# Editing a minibinder against a Crp/Fnr family regulator

The target is a putative Crp/Fnr family transcriptional regulator from Pseudomonadota, possibly just one domain of it.

Target sequence: MDWQPLIESQPFLDYVPNELRQVTQYKNMAVGDSIFRIGDSVRNLFCVVKGEVQLIRHDKRGTKIILQRSRGGFFAEASLGSTAYHCDALAVETGILLCFPLAAFRTALDRNSPFRNVWIDQLAREVRKLRAQCERLSLNGAAERIIHYIESEGINDTVTLRQPRKSWASELGLSHESLYRTLKQLSNQGMLHTNGNKISLAPKEDEVPYRISSNDQTCDKPV

Starting binder: HLEASLEITEDGIVKAYANGEVVFEAPASEYDVTLERLSDDKVALIIENPQGNVTMFYIVQEGDEVVLIKVDEDLNEIRLDSAGDIQAIVLN

Here is the predicted structure of the unmutated complex.
């Protein structure tokens, strides 16, 4: 397979050693495709190149619980020490998936320090995303959670939502009604703009990338 | 008390009901429709169209009658005359 378009989409793939590339499988995925199910033998790790995969479980009442949404990067990494997958993996967007044989993946990590370092960096990024989520859930106000999400998950203070508003409300720990009201309030105050699925924070007078608030200053004080 | 529910028909139509009467319907493949209970007598009806635009209504039980309220862009609450008004607002 040609790795160049894959690397342009996901630059960390440039570090995949040739021996691992030779045994890596390319798959097109369609909405609704099952990638693996809970209890299946762990044979592969995966990378989402394009589209989205959700890792899900069902609770005792049958309610779907989304454990992870993967939109670029590896998943099933937690299964490196397991014999069976602990969740289902479902394609929720059309896209491209790479399948890495587990044994060859472990060998590549053992033998190739640059690849191992990129792997560690990817794991560190996932930890930082989870910490940002925990921080948002501890914020008291709906507006604060929305602004924090756009600042932390967006590019140039802009996010394109890939999920319905109901799902986004749940991720923010808000009711759907509260999300609707708060977005309208922020838009009416000129603090954000919406255009369909795109939501942007209004430009700030200064270009400070970190938001700080202070009692002696307007909104610059650390929270 | 106000009874509210959603149904997706075999033909792929999502229907929102209040006390057994349809208050909104649209293709489920194109519209995301949710009902969110706020109290025993009040439910939010929230509709997202294919372009990502969201419109919210309240369905409120007042005595024996169901009152439909639009929440406009300025968060004003505007009493509607009928369920047909919801249909017209969302689909137009």
């Amino acid at each position: 397979m040609d790795w160049q378009p894959l690397i342009e989409s996901q630059p960390f793939l440039d570090y995949v050693p040739n021996e691992l590339r030779q045994v890596t499988q390319y798959k097109n995925m369609a909405v609704g495709d099952s990638i693996f199910r809970i209890g299946d033998s762990v044979r592969n790790l995966f990378c989402v190149v394009k589209g989205e995969v959700q890792l899900i479980r069902h609770d005792k009442r049958g309610t779907k619980i989304i454990l992870q949404r993967s939109r670029g990067g590896f998943f099933a990494e937690a299964s490196l020490g397991s014999t069976a997958y602990h969740c289902d993996a479902l394609a929720v967007e059309t896209g491209i998936l790479l399948c890495f044989p587990l044994a060859a993946f472990r060998t590549a990590l053992d033998r190739n320090s640059p690849f191992r370092n990129v792997w560690i960096d990817q794991l560190a990024r996932e930890v930082r995303k989870l910490r940002a989520q925990c921080e948002r859930l501890s914020l008291n106000g709906a507006a604060e959670r929305i602004i924090h999400y756009i600042e932390s998950e967006g590019i140039n203070d802009t996010v394109t939502l890939r999920q319905p508003r109901k799902s986004w409300a749940s991720e923010l720990g808000l009711s759907h009604e509260s999300l609707y009201r708060t977005l309208k309030q922020l838009s009416n105050q000129g603090m954000l703009h919406t255009n369909g699925n795109k939501i942007s924070l209004a430009p700030k007078e200064d270009e400070v990338p970190y938001r700080i608030s202070s009692n002696d200053q307007t909104c610059d004080k650390p929270v | 008390h106000l009874e509210a529910s959603l149904e997706i028909t075999e033909d792929g139509i999502v229907k929102a009901y209040a006390n057994g009467e349809v208050v909104f319907e649209a293709p489920a493949s194109e519209y995301d429709v949710t009902l969110e209970r706020l109290s025993d007598d009040k439910v939010a009806l929230i509709i997202e169209n294919p372009q990502g635009n969201v419109t919210m209504f309240y369905i409120v039980q007042e005595g024996d009658e169901v009152v439909l309220i639009k929440v406009d862009e300025d968060l004003n609450e505007i009493r509607l005359d009928s369920a047909g008004d919801i249909q017209a607002i969302v689909l137009n």

None of these binders was made or tested, so every structure and binding effect below is a prediction.

## Trial 1: I8V and L75G

The short version for I8V with L75G: likely worse binding. The binder's Ile8 had no steady contact with the target, but its Leu75 rested against Arg181, Lys184 and Gln185 on a target helix. Glycine has no side chain to cover that patch, making it the likelier culprit, though the edits came together and the variant could not be placed reliably.

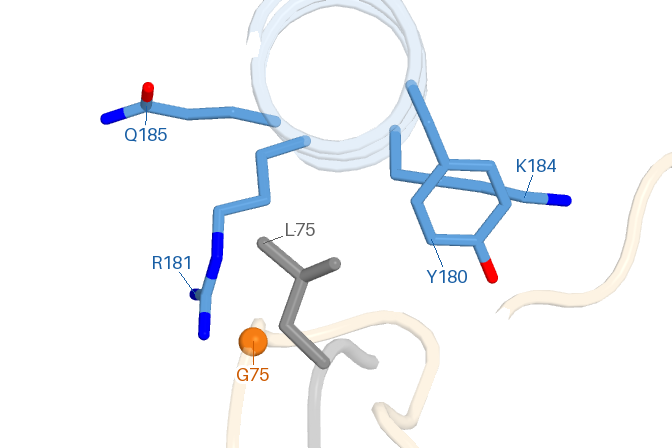
L75G near target Tyr180, Arg181, Lys184 and Gln185, with the old side chain gray, the new residue orange and target residues blue. In every panel, a dashed line is a polar contact in that particular model; the text counts only contacts that most of the models share.

## Trial 2: D72E

The model said D72E weakened the interface with the target. The binder's Asp72, on strand 7, only grazed target Tyr180, and glutamate keeps the charge while adding one carbon. The variant had no trustworthy pose, and so slight an original contact does not explain the loss.

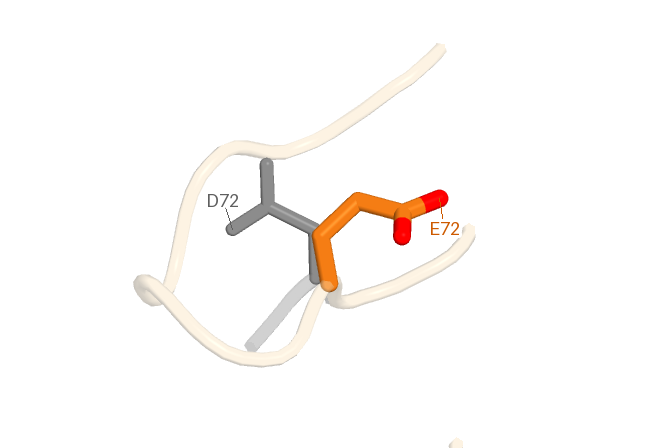
D72E overlaid on the earlier pose, with no target residue close enough to draw.

## Trial 3: L38Y and A44R

For the L38Y and A44R variant, predicted binding was worse. The binder's Leu38 and Ala44 sat on neighboring strands, both against target Glu177. An arginine beside a glutamate sounds attractive, but two larger side chains may have crowded the spot. With the pose uncertain, that remained a guess.

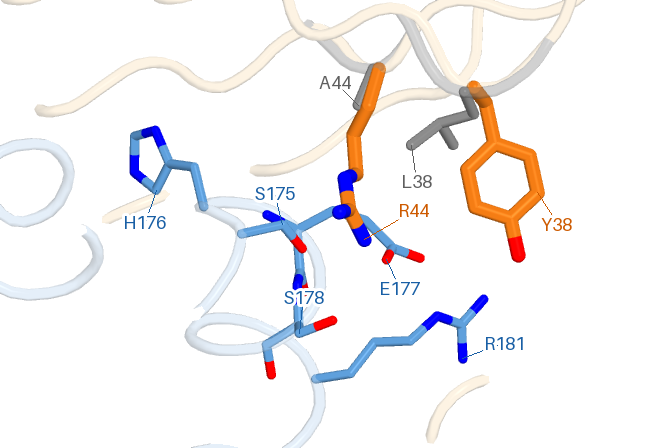
L38Y and A44R overlaid on the earlier pose, near target His176, Glu177 and Arg181.

## Trial 4: Q51M

Here was the call for Q51M: predicted binding was about flat. Gln51, in a binder loop, brushed target Gly196 and Asn197, while methionine brushed only Gly196. A hydrophobic side chain apparently found little to bury at this edge, and the starting binder stayed the best design so far.

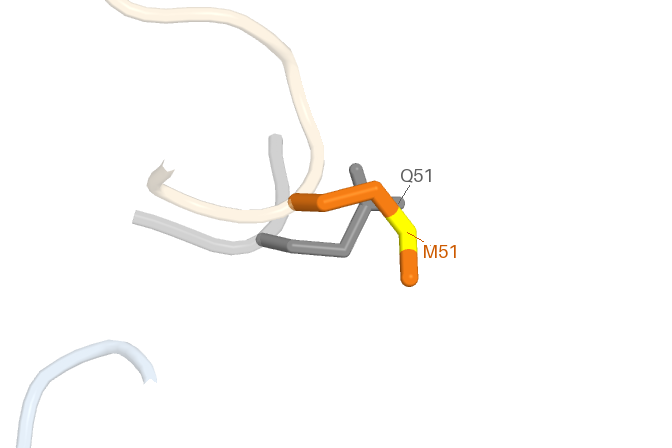
Q51M, with no target residue close enough to draw.

## Trial 5: D72E and L75V

The short version for D72E with L75V: likely much worse binding. No dependable pose emerged. D72E alone had done less damage, which suggested that valine added a cost of its own. Being shorter than the binder's Leu75, it may not have reached across target Arg181, Lys184 and Gln185.

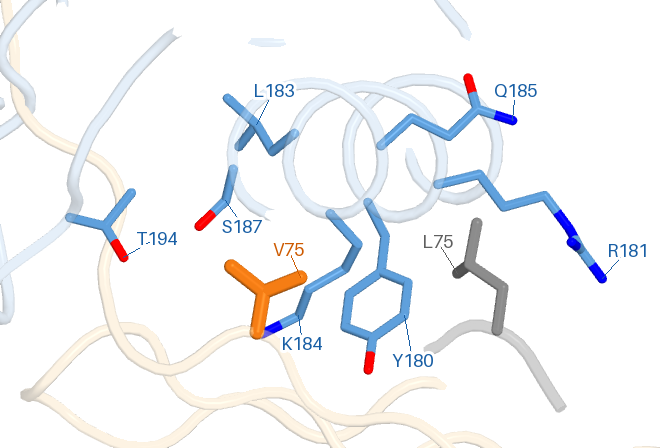
L75V overlaid on the earlier pose, with target residues including Arg181, Lys184 and Gln185.

## Trial 6: E73Y and E77W

The model said E73Y with E77W greatly weakened the interface. The binder's Glu73 had formed a salt bridge with target Lys184 and a backbone hydrogen bond to Asn188, while its Glu77 paired with target Arg181. Neutral aromatics cannot make those salt bridges, a plausible reason for the drop. The variant's placement was unreliable, and neither edit was tried alone.

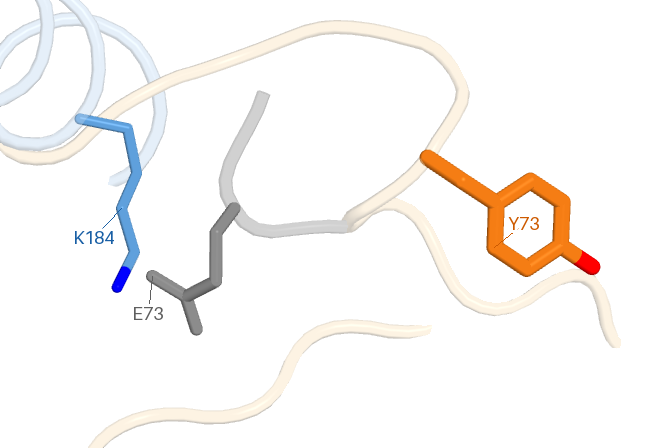
E73Y overlaid on the earlier pose, beside target Lys184.

## Trial 7: T34D and Q51D

For the T34D and Q51D variant, predicted binding was much better. Thr34, on binder strand 4, had touched target Lys166 and His176 and hydrogen-bonded to the histidine. Aspartate kept all of that and added a salt bridge to Lys166. The binder's Asp51 only skimmed target Gly196 and Asn197, as glutamine had.

The new charge pair was the most visible explanation, but the edits were never separated. Both were carried forward in the new best design so far.

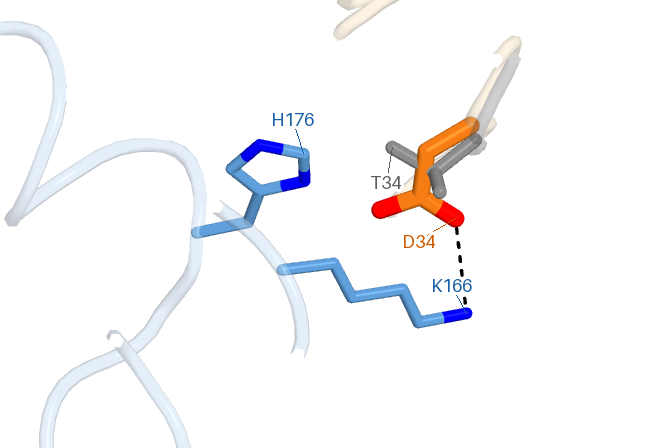
T34D with target Lys166 and His176.

## Trial 8: I46V

Here was the call for I46V: predicted binding was down. Ile46, on binder strand 5, lay against target His176 and Glu177, and valine reached only His176. Even a charged residue like glutamate offers a carbon stem to pack against, and isoleucine's extra carbon probably mattered for reaching it.

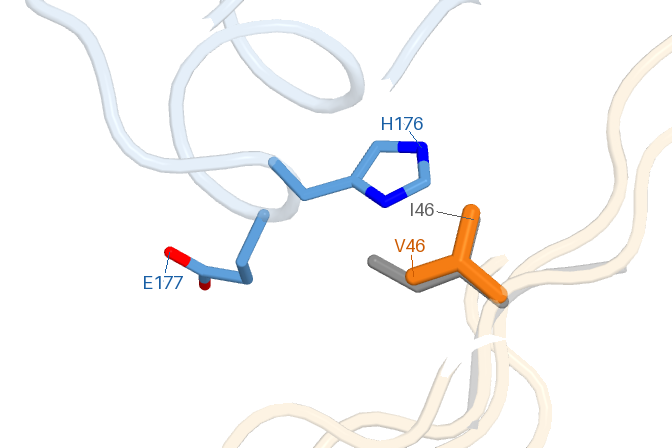
I46V with target His176 and Glu177.

## Trial 9: D32N

The short version for D32N: likely no real change in binding. The binder's Asp32 just grazed Pro164 in a target loop, and asparagine settled against it more closely. The aspartate had no salt bridge to lose, which may be why removing its charge mattered little. The edit was not kept.

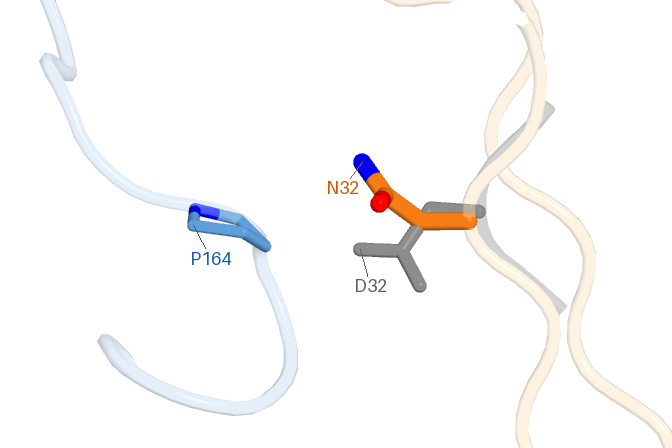
D32N beside target Pro164.

## Trial 10: L38Y and E48L

The model said L38Y with E48L sharply weakened the interface, and it offered no reliable pose. Glu48, on binder strand 5, had held target Arg165 through a salt bridge and a hydrogen bond to the arginine's backbone. A leucine side chain can do neither. Tyrosine may also have been too bulky beside target Glu177, so the blame could not be divided.

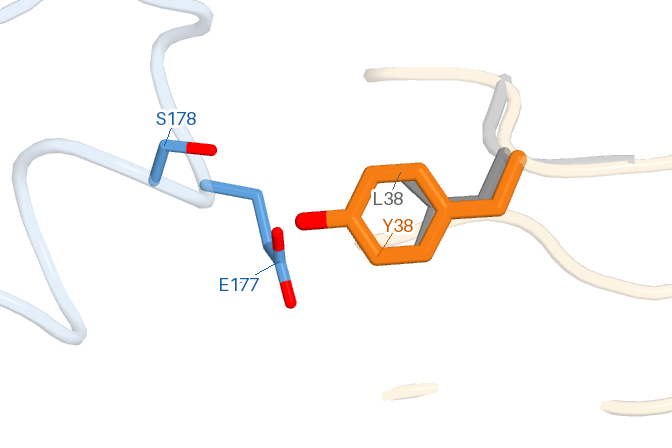
L38Y overlaid on the earlier pose, near target Glu177 and Ser178.

## Trial 11: D34E and V71P

For the D34E and V71P variant, predicted binding was much worse. Glutamate kept the charge of the binder's Asp34 but may have been too long to engage target Lys166 and His176 together. The binder's Val71 had made a backbone hydrogen bond to target Tyr180, and proline lacks an amide hydrogen and tends to distort strands. Without a credible pose, either edit could have been responsible.

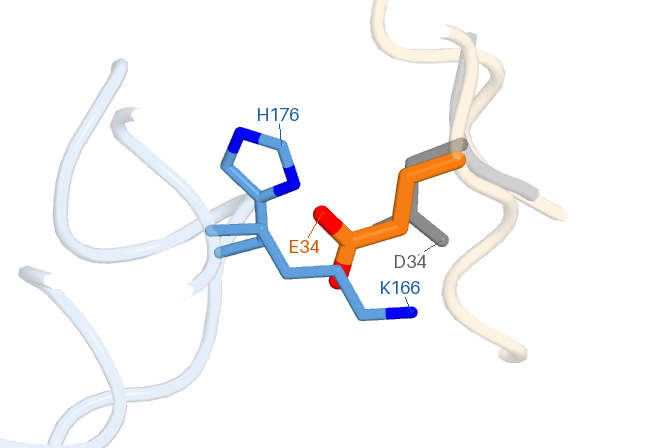
D34E overlaid on the earlier pose, with target Lys166 and His176.

## Trial 12: E48D and M56T

Here was the call for E48D with M56T: predicted binding was far down. Aspartate is acidic like the binder's Glu48 but may have fallen short of target Arg165. Threonine likewise lacks the reach of the binder's Met56, which lay across target Glu177 and Tyr180. The pose was uncertain, so neither shortening could be singled out.

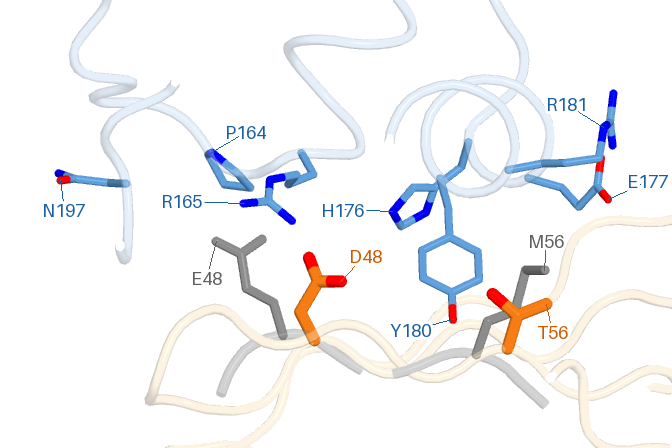
E48D and M56T, with target residues including Arg165, Glu177 and Tyr180.

## Trial 13: E48R and D72Q

The short version for E48R with D72Q: likely much worse binding. The variant could not be positioned convincingly. Arginine replaced the acidic partner of target Arg165 with a like charge, whereas the binder's Asp72 had hardly met target Tyr180. Repulsion was the natural suspect, although the earlier D72E result meant position 72 could not be excused.

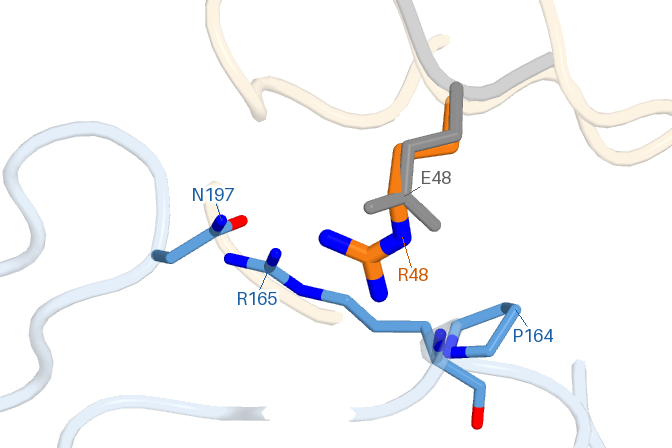
E48R overlaid on the earlier pose, near target Pro164, Arg165 and Asn197.

## Trial 14: P50N

The model said P50N strengthened the interface. Pro50, in a binder loop, had no steady target contact, and asparagine only lightly touched target Asn197. Nearby, however, the binder's Glu48 now nestled against target Pro164 and Arg165 while keeping its polar bonds. Removing the rigid proline may have let this region seat better. P50N was carried forward in the new best design so far.

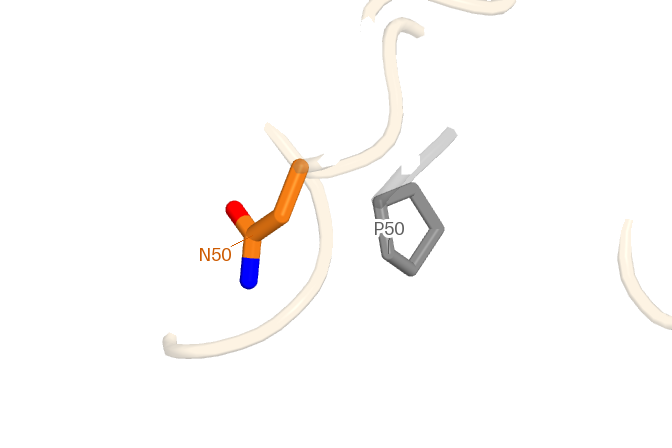
P50N, with no target residue close enough to draw.

## Trial 15: E48K

For the E48K variant, predicted binding was much worse. Lysine made no steady target contact, giving up Glu48's whole hold on target Pro164 and Arg165. The damage spread along the binder: Asp32 left target Pro164, Ile46 left target Glu177, and Gly52 lost its backbone hydrogen bond to target Arg165. Glu48 appeared to anchor its neighbors as well.

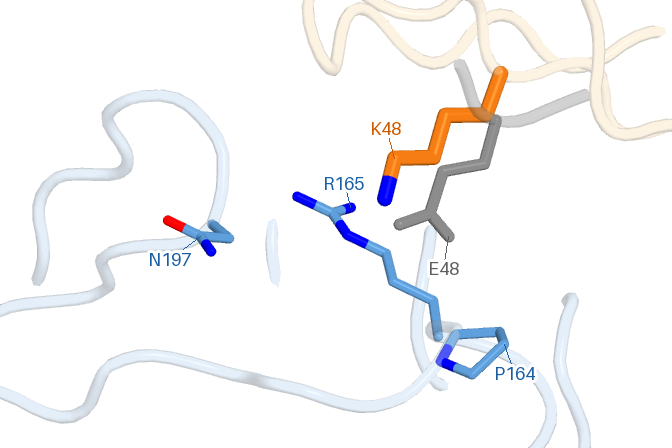
E48K with target Pro164, Arg165 and Asn197.

## Trial 16: L75A

Here was the call for L75A: predicted binding was far down. Leu75, on binder strand 8, had covered target Arg181, Lys184 and Gln185, while alanine scarcely reached Arg181. The binder's Tyr58 gained contact with that arginine but did not make up the loss. This single edit supported the reading of the glycine and valine variants, that the patch needs leucine's bulk.

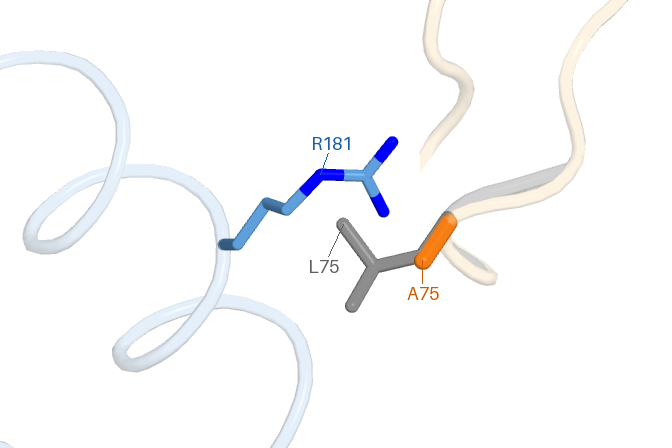
L75A near target Arg181, with the old binder overlaid on the new pose.

## Trial 17: E48L

The short version for E48L: likely much worse binding. Alone this time, it again left no dependable pose. Leucine cannot reproduce Glu48's salt bridge or hydrogen bond with target Arg165, so losing those bonds seemed costly even without introducing a repelling charge.

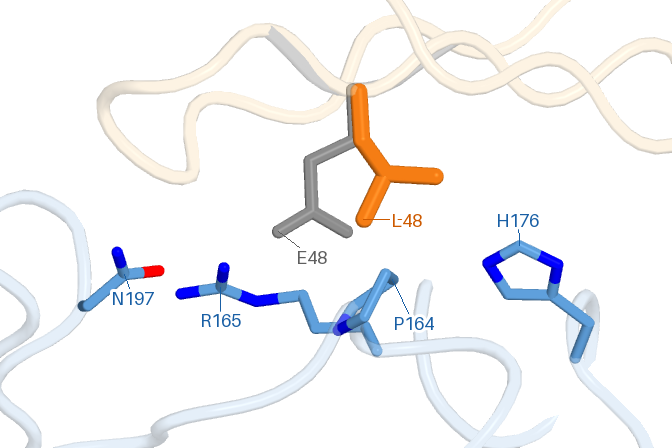
E48L overlaid on the earlier pose, with target Pro164, Arg165, His176 and Asn197.

## The final design

The overall best came from trial 14 and carried T34D, P50N and Q51D. It had a confidently modelled interface and was predicted to bind much better than the starting binder.

Final binder: HLEASLEITEDGIVKAYANGEVVFEAPASEYDVDLERLSDDKVALIIENNDGNVTMFYIVQEGDEVVLIKVDEDLNEIRLDSAGDIQAIVLN

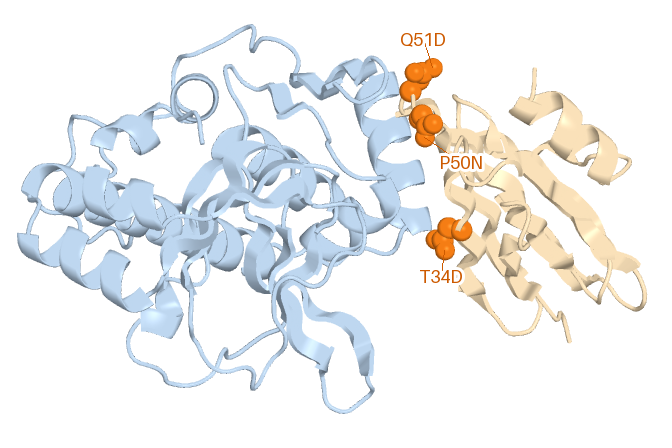
The final complex, with the target pale blue, the binder pale orange and side chains that differ from the start as orange spheres.

## What this target wants from a binder

The predictions favor acidic side chains facing the target's basic residues. The clearest case was binder Glu48 against target Arg165, where every replacement, alone or paired, fared much worse. Binder Asp34 paired with target Lys166, Glu73 with Lys184, and Glu77 with Arg181, though evidence for these came from double edits.

They also favor hydrophobic side chains long enough to lie across the target's helices: binder Leu75 on Arg181, Lys184 and Gln185, Ile46 on His176 and Glu177, and, less certainly, Met56 on Glu177 and Tyr180. Binder Glu36 and Tyr58 both hydrogen-bonded to the target around Glu177 but were never varied. At the rim, asparagine was preferred to proline at binder position 50, while D32N and Q51M made little difference.

The predictions argue against a positive or hydrophobic residue at binder position 48, shorter side chains at 46 or 75, and glutamate at 72. On weaker evidence from paired edits, they also discourage added bulk at 38 and 44, aromatics at 73 and 77, glutamate at 34 and proline at 71.